Designing a minibinder against an AMP-binding enzyme C-terminal domain-containing protein

Target, from Pentapetalae (possibly one domain of the protein): MGLDLPLEEEEQDRSKARQGVKTDVVNPETGESVKRDGVSLGEVVLRGGCVTVGYFKDKESTRRCISDNGWFYTGDIAVMHVDGYVEIKDRSKDVIISGGENICSAEVESVLYSNTAVNEAAVVARPDKFWGETPCAFVSLKRDQGLTEKPTEKEIIEYCRARLPRYMVPRKVVFSEELPKTSTGKIQKYLLREIAKSMS

Starting minibinder, 84 residues: GREDLYYILLALERVFGLSEKQLRKIAKLLESGEISFKELIELVHKYAPEFSERTIRPTLRIIFTIHGGSFKKIKKDMAEDSNQ

A model of the two together, with the target as the first chain:
Amino acid sequence: MGLDLPLEEEEQDRSKARQGVKTDVVNPETGESVKRDGVSLGEVVLRGGCVTVGYFKDKESTRRCISDNGWFYTGDIAVMHVDGYVEIKDRSKDVIISGGENICSAEVESVLYSNTAVNEAAVVARPDKFWGETPCAFVSLKRDQGLTEKPTEKEIIEYCRARLPRYMVPRKVVFSEELPKTSTGKIQKYLLREIAKSMS
Amino acid sequence: GREDLYYILLALERVFGLSEKQLRKIAKLLESGEISFKELIELVHKYAPEFSERTIRPTLRIIFTIHGGSFKKIKKDMAEDSNQ
């Protein structure tokens, strides 16, 4: 099941298209705009003055994300409707609300990627009876045949605890040999969110 | 017996929307050997062709890692699938 986002959330994404900021949905391999048919999937891209201010604070990440034509690739998967409305189908970044604290999934993911054993990581909200939501990490490990054994869930959690505020630390880590991905290699977090929901 | 178990539960309810009851039905087919893990992936792809194996395979592996419990056949099939 794909995530059927409420209209208000889709309108929130449209409201982020500020004056002077241009939004498109493109095939990330070709750079061509997807059909405005409400079903053809693409990646959301942005262009404009506000985009450059907000996204250039991290020069290394920004250089990796900006195409030669000046579009910033957000990592979000979306479709475009005939009227130009962009419907987000899968967000690359989430806000996880745990005990009233806002957690940016990308910040937790950045720490996970700093661990040399980690190949891929995605962090999503897992429902929690006490906290509302907690971070849940899906991790694939490198198939390195080095001298060190593969880290356990506990070791990954402790790695995060040493590097993040306590409330951001994942309470669950799920290992997999690979994570679900689009044809162009983008992790499909909506499926991981559904799996995290099934764990409660 | 399978009779394409209602088109493999409507292609795993269009790639993962299954209840725990439905997942148990699939787990029983896998554990009995009536269907292999590889065959399950192929049938889900057949009945839900809008999803690629890059979506289906990892999703199913994660689902059955979490929900497959101690089923020995399922674990064996997934291990053999990963050795490709």

The site combines a target helix (Leu191 to Met199), strand residues Phe138, Val174 and Ser176, and a loop carrying Glu177, Glu178 and Pro180. The starting binder meets it mainly through helix 4, with Pro58 on the loop and Ile62, Ile63 and Ile66 on a largely nonpolar patch. Residues numbered above 84 are always the target's, and the rest are the binder's unless stated. All structures and rankings here are computer predictions, with no laboratory measurement behind them.

V15I with R61P ranks about level with the start, which remains the running best. On helix 1, Val15 only grazes Leu191, while Ile15 rests on Ile195. On helix 4, proline removes Arg61's salt bridge to Glu177. Arg54 also loses its hydrogen bonds and Ser82 gains contacts, so gains and losses may cancel.

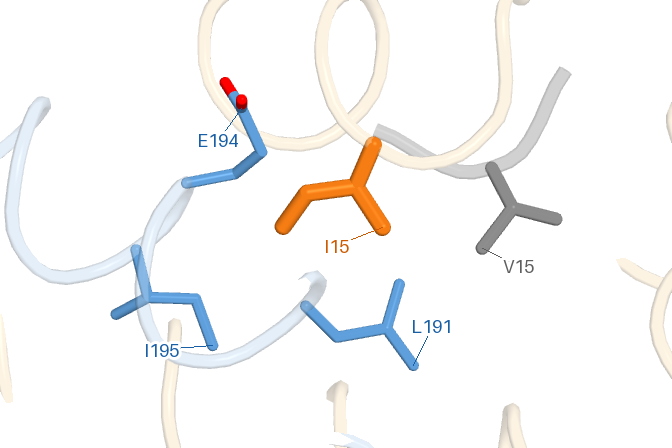
V15I near target Leu191, Glu194 and Ile195, with the old binder laid onto the new pose, the old side chain gray, the new one orange and target residues blue. The close-ups each come from a single predicted structure, whose polar contacts are dashed; the text counts only contacts that most of the models share.

R54E ranks lower and is dropped. Arg54, on helix 4, hydrogen-bonds to the backbone of Lys181 and Ser183. Glutamate only brushes that loop, and the Arg61 salt bridge goes too. An added negative charge plausibly suits the acidic Glu177 and Glu178 poorly.

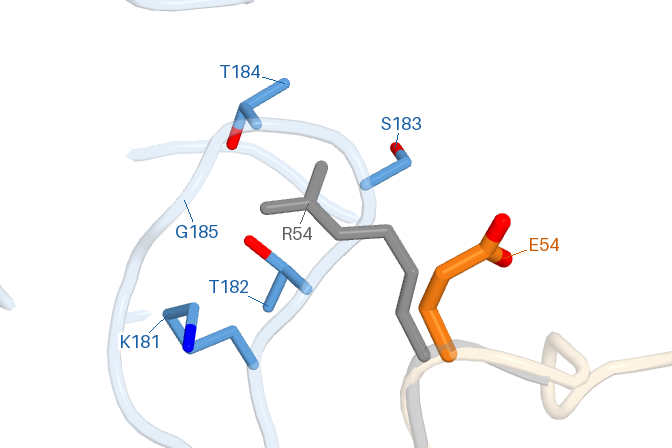
R54E beside the target stretch from Lys181 to Gly185.

Pairing V15Y with G17M sends the design far lower. Val15 lies at the edge of Leu191, and loop residue Gly17 has no stable contact. The variant cannot be placed reliably, so crowding by tyrosine and loss of glycine's flexibility are only possible explanations.

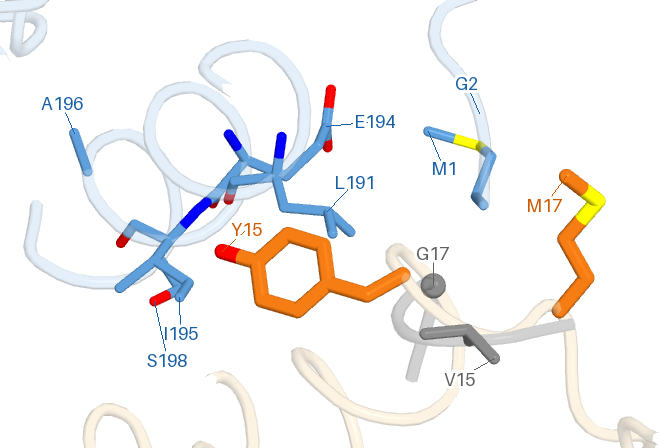
V15Y and G17M overlaid on the earlier pose, near target Leu191, Glu194 and Ile195.

R54K with T59Q also ranks far lower, with no dependable binding position. Lysine keeps Arg54's charge but offers fewer hydrogen bonds. Glutamine puts a longer polar group on helix 4 where Thr59 skims nonpolar Pro180, Leu191 and Ile195. Either change could be responsible.

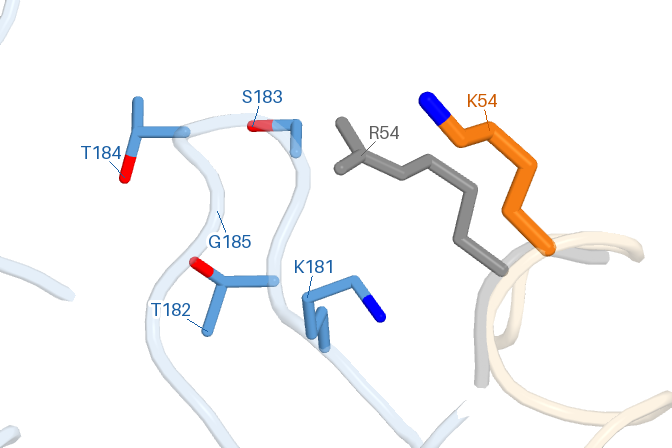
R54K overlaid on the earlier pose, beside target Lys181 to Gly185.

The variant carrying R57H and I66M, both on helix 4, ranks far lower. Histidine loses Arg57's light touch on Glu178, while methionine keeps Ile66's packing against Val174 and Met199 and adds Ile195. These contacts do not explain so large a fall.

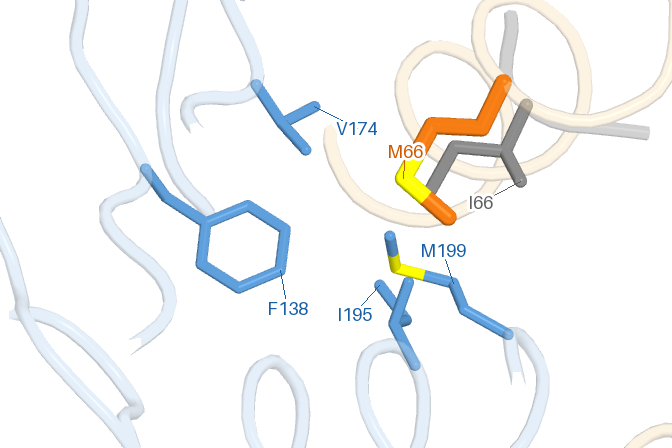
I66M among target Phe138, Val174, Ile195 and Met199.

P58T ranks higher and becomes the running best. Pro58 sits against Glu178, Leu179 and Pro180, and threonine keeps the first and last. The binder shifts, giving up Arg54's hydrogen bonds to the target backbone but bringing in helix 1: Leu10 meets Ser198, and Arg14 forms a salt bridge with Glu194, albeit near the like-charged Lys197. Proline cannot donate a helical hydrogen bond, so replacing it may let helix 4 settle differently.

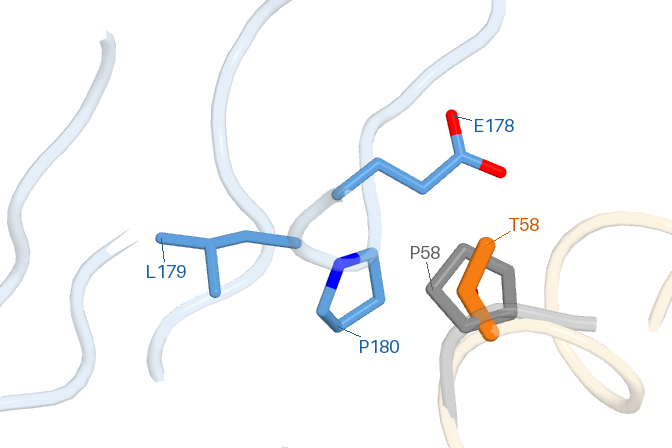
P58T against target Glu178, Leu179 and Pro180.

Adding E50D and R61K lifts the ranking again, and both are carried forward. Loop position 50 has no stable target contact before or after. Lys61 lacks arginine's salt bridge to Glu177 in this model, and Arg57 loses one to Glu178. The contacts leave the gain unexplained.

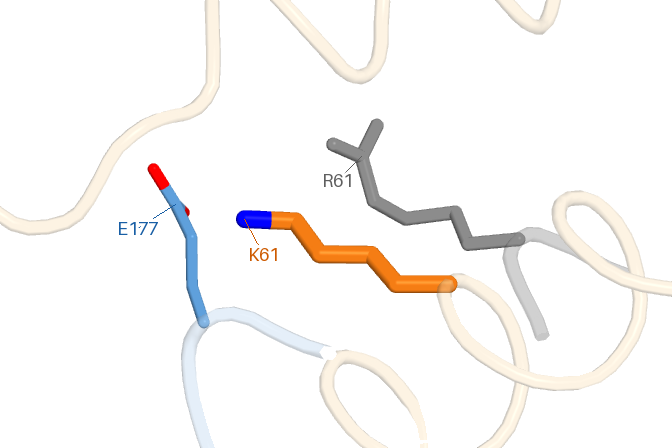
R61K beside target Glu177.

R54S together with I62K ranks far lower, and its placement is uncertain. In the running best, Arg54 pairs with Glu178, and Ile62 nestles against Phe138, Ser176 and Ile195. Burying a lysine charge there is probably costly, though serine also gives up the salt bridge.

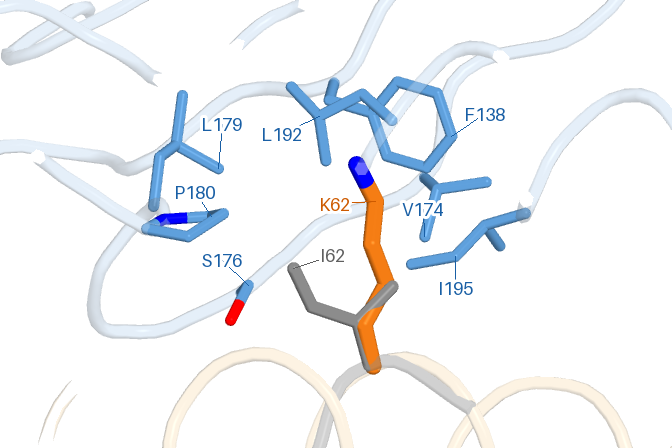
I62K overlaid on the earlier pose, among target Phe138, Ser176 and Ile195.

With T59Q and I62Q, the design again falls far below the running best and finds no clear position. Thr59 borders the nonpolar patch and Ile62 sits within it. Glutamine amides would probably shed water there without finding enough hydrogen-bond partners.

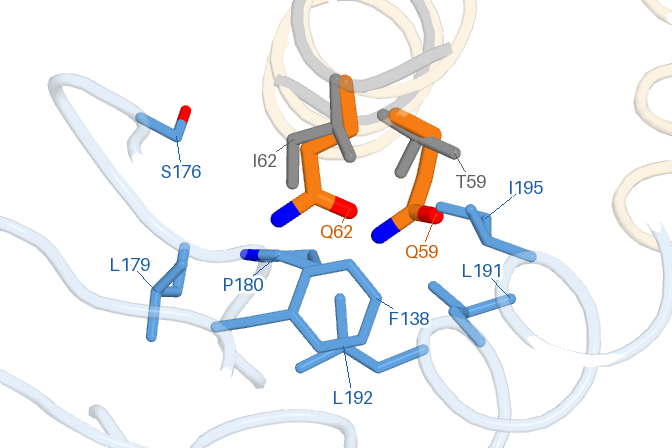
T59Q and I62Q overlaid on the earlier pose, with target Phe138, Pro180, Leu191 and Ile195.

T59L with N83R ranks higher, giving a new running best. Leucine packs against Pro180 and Leu191, which threonine hardly reaches. Val15 gains contact with Ile195 and Thr58 a hydrogen bond to Glu178, while Thr55 loses its bond to Gln188. Position 83, on helix 5, has no lasting contact either way, so fuller nonpolar packing at 59 is the likelier cause, although it is not tested alone.

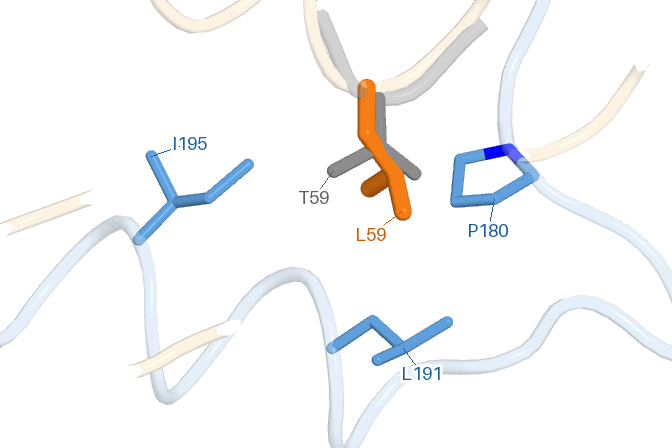
T59L beside target Pro180, Leu191 and Ile195.

R14N plus I62Y ranks far lower, and no trustworthy complex emerges. Asparagine cannot replace Arg14's salt bridge to Glu194, and tyrosine may be too bulky for Ile62's place between Phe138 and Ile195. The two effects cannot be separated.

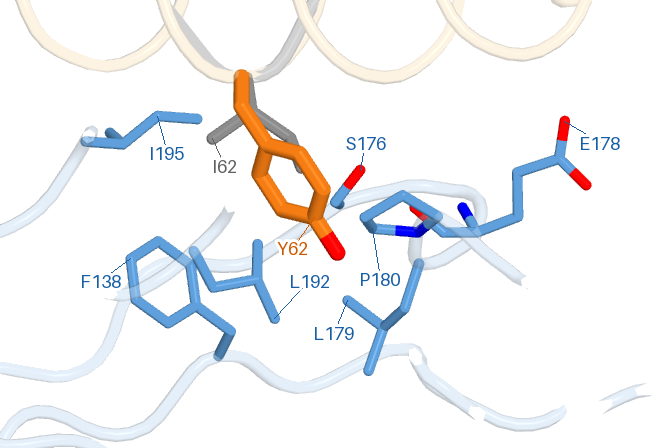
I62Y overlaid on the earlier pose, among target Phe138, Ser176 and Ile195.

A11M and R14K, both on helix 1, leave the ranking essentially unchanged and are not kept. Ala11 just reaches Ser198, whereas methionine lies against Ile195, Ser198 and Met199. Lys14 loses the Glu194 salt bridge, and His67 its contacts with Ser198 and Met199, perhaps offsetting the new packing.

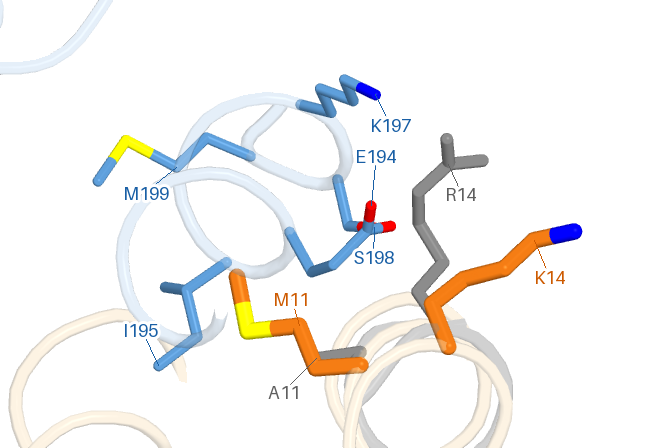
A11M and R14K along target Glu194, Ile195, Lys197, Ser198 and Met199.

Combining T58A with I62Q ranks far lower, with no reliable placement. Alanine lacks the hydroxyl suited to Thr58's hydrogen bond with Glu178, and glutamine again brings a polar group to Ile62's mostly nonpolar seat. Both may contribute.

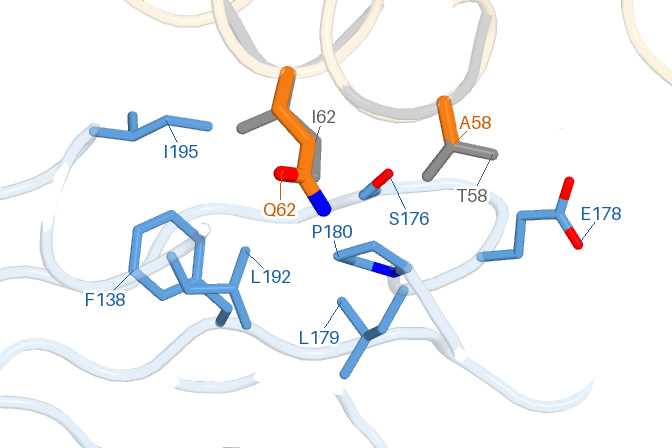
T58A and I62Q overlaid on the earlier pose, with target Phe138, Glu178, Pro180 and Ile195.

R14G with L59Y comes out far lower. Tyrosine keeps leucine's packing on Pro180 and Leu191, adds Ile195 and hydrogen-bonds to Gln188. Glycine, however, removes the Glu194 salt bridge and may loosen helix 1, where Val15 loses contact with Glu194. Extra contacts at one position do not guarantee a better design.

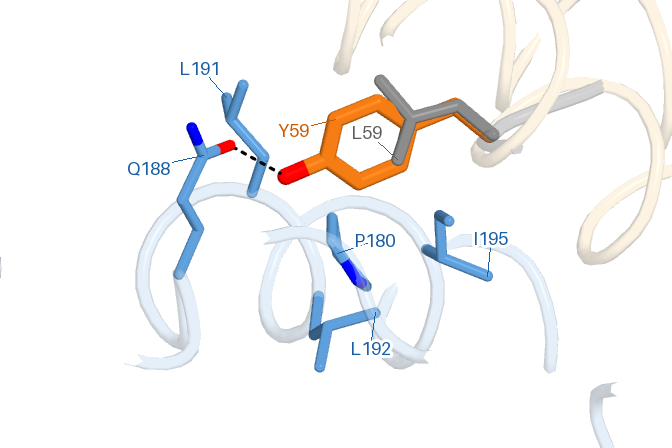
L59Y near target Pro180, Gln188, Leu191 and Ile195, with the old binder laid onto the new pose.

A11L with K61E ranks lower. Leucine reaches Ile195 and Ser198 more fully than alanine, but Leu10 loses its packing and Arg14 its salt bridge. Lys61, which does pair with Glu177 in the current running best, becomes an acid that only grazes it. Charge repulsion is a plausible contributor.

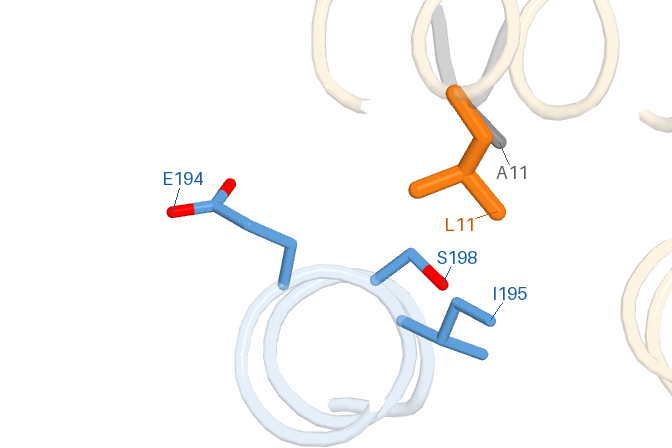
A11L near target Glu194, Ile195 and Ser198, with the old binder laid onto the new pose.

A11S and I62L together also lower the ranking. Serine turns alanine's light contact with Ser198 into a hydrogen bond, leucine meets the same residues as Ile62, and His67 comes off Met199. The contacts say little about why, though isoleucine's branching may fit better or serine may weaken helix 1.

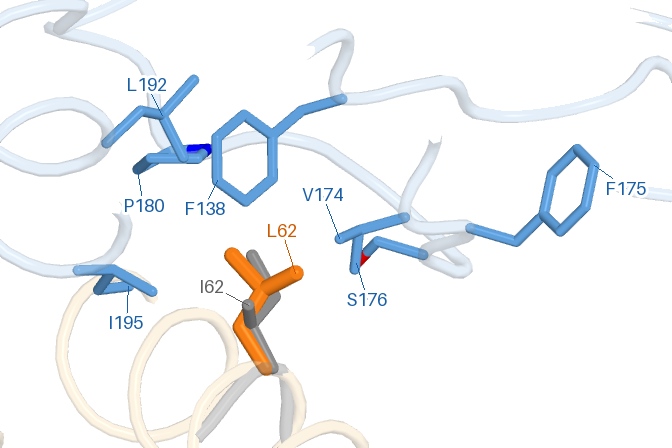
I62L among target Phe138, Ser176 and Ile195, with the old binder laid onto the new pose.

E3R with R54K ranks about the same, so the running best stands. Position 3, on helix 1, has no stable contact in either form. Lys54 only brushes Glu178, and both the Arg54 salt bridge and the Thr58 hydrogen bond to it disappear, suggesting that neither is essential here.

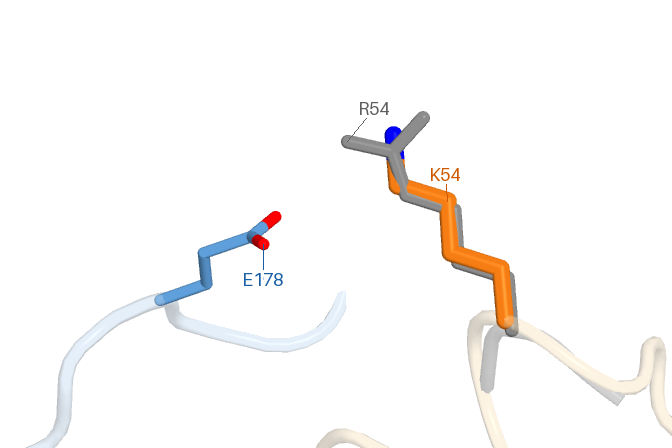
R54K beside target Glu178.

I62Y with H67N ranks far lower and leaves the binding position unresolved. Tyrosine may again overfill Ile62's place, while the shorter asparagine may miss Ser198 and Met199, which His67 reaches from helix 4.

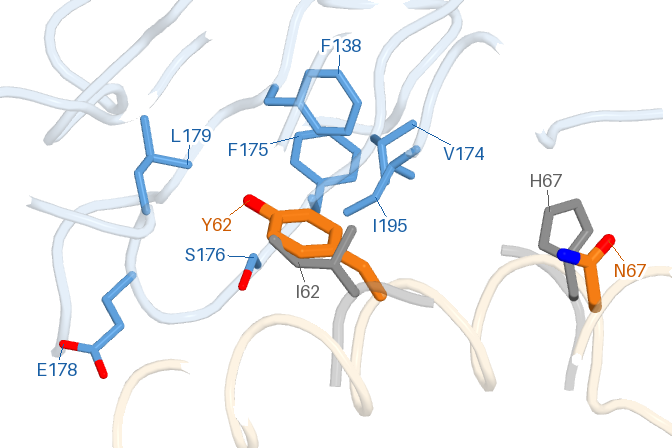
I62Y and H67N, with target Phe138, Val174, Ser176 and Ile195.

The best design overall carries E50D, P58T, T59L, R61K and N83R. It ranks far higher than the start, and its interface is predicted with confidence.

Final sequence: GREDLYYILLALERVFGLSEKQLRKIAKLLESGEISFKELIELVHKYAPDFSERTIRTLLKIIFTIHGGSFKKIKKDMAEDSRQ

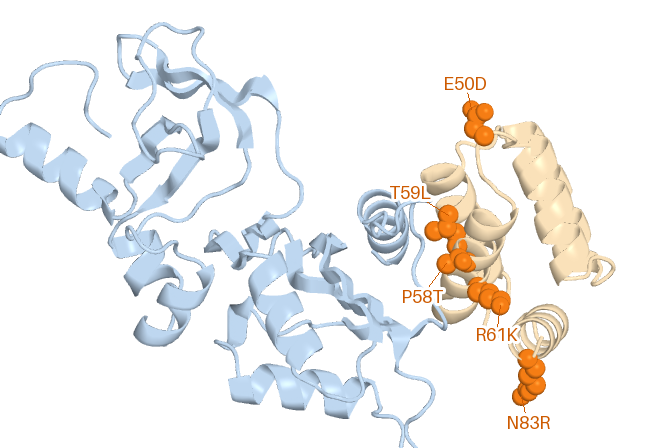
The whole final complex, with the target pale blue, the binder pale orange and side chains that differ from the start as orange spheres.

The predictions favor a binder whose helix 4 lays medium-sized aliphatic side chains on the target's nonpolar patch: Leu59 on Pro180 and Leu191, Ile62 between Phe138 and Ile195, Ile63 on Ile195, and Ile66 on Val174 and Met199. At 58 they prefer threonine to proline, the only gain traced to a single change. Around this core, the best model has Val15 against the target helix, His67 hydrogen-bonded to Ser198, and positive side chains facing the target's acids, with Arg14 at Glu194, Arg54 at Glu178 and Lys61 at Glu177. Lysine appears tolerable at 14 and 54.

The predictions disfavor an acid at 54 and probably at 61, glutamine at 59, loss of the positive charge at 14, and above all a charged, polar or aromatic residue at 62, where even the leucine variant ranks lower. Apart from R54E, these warnings rest on paired changes, so they describe patterns rather than isolated effects.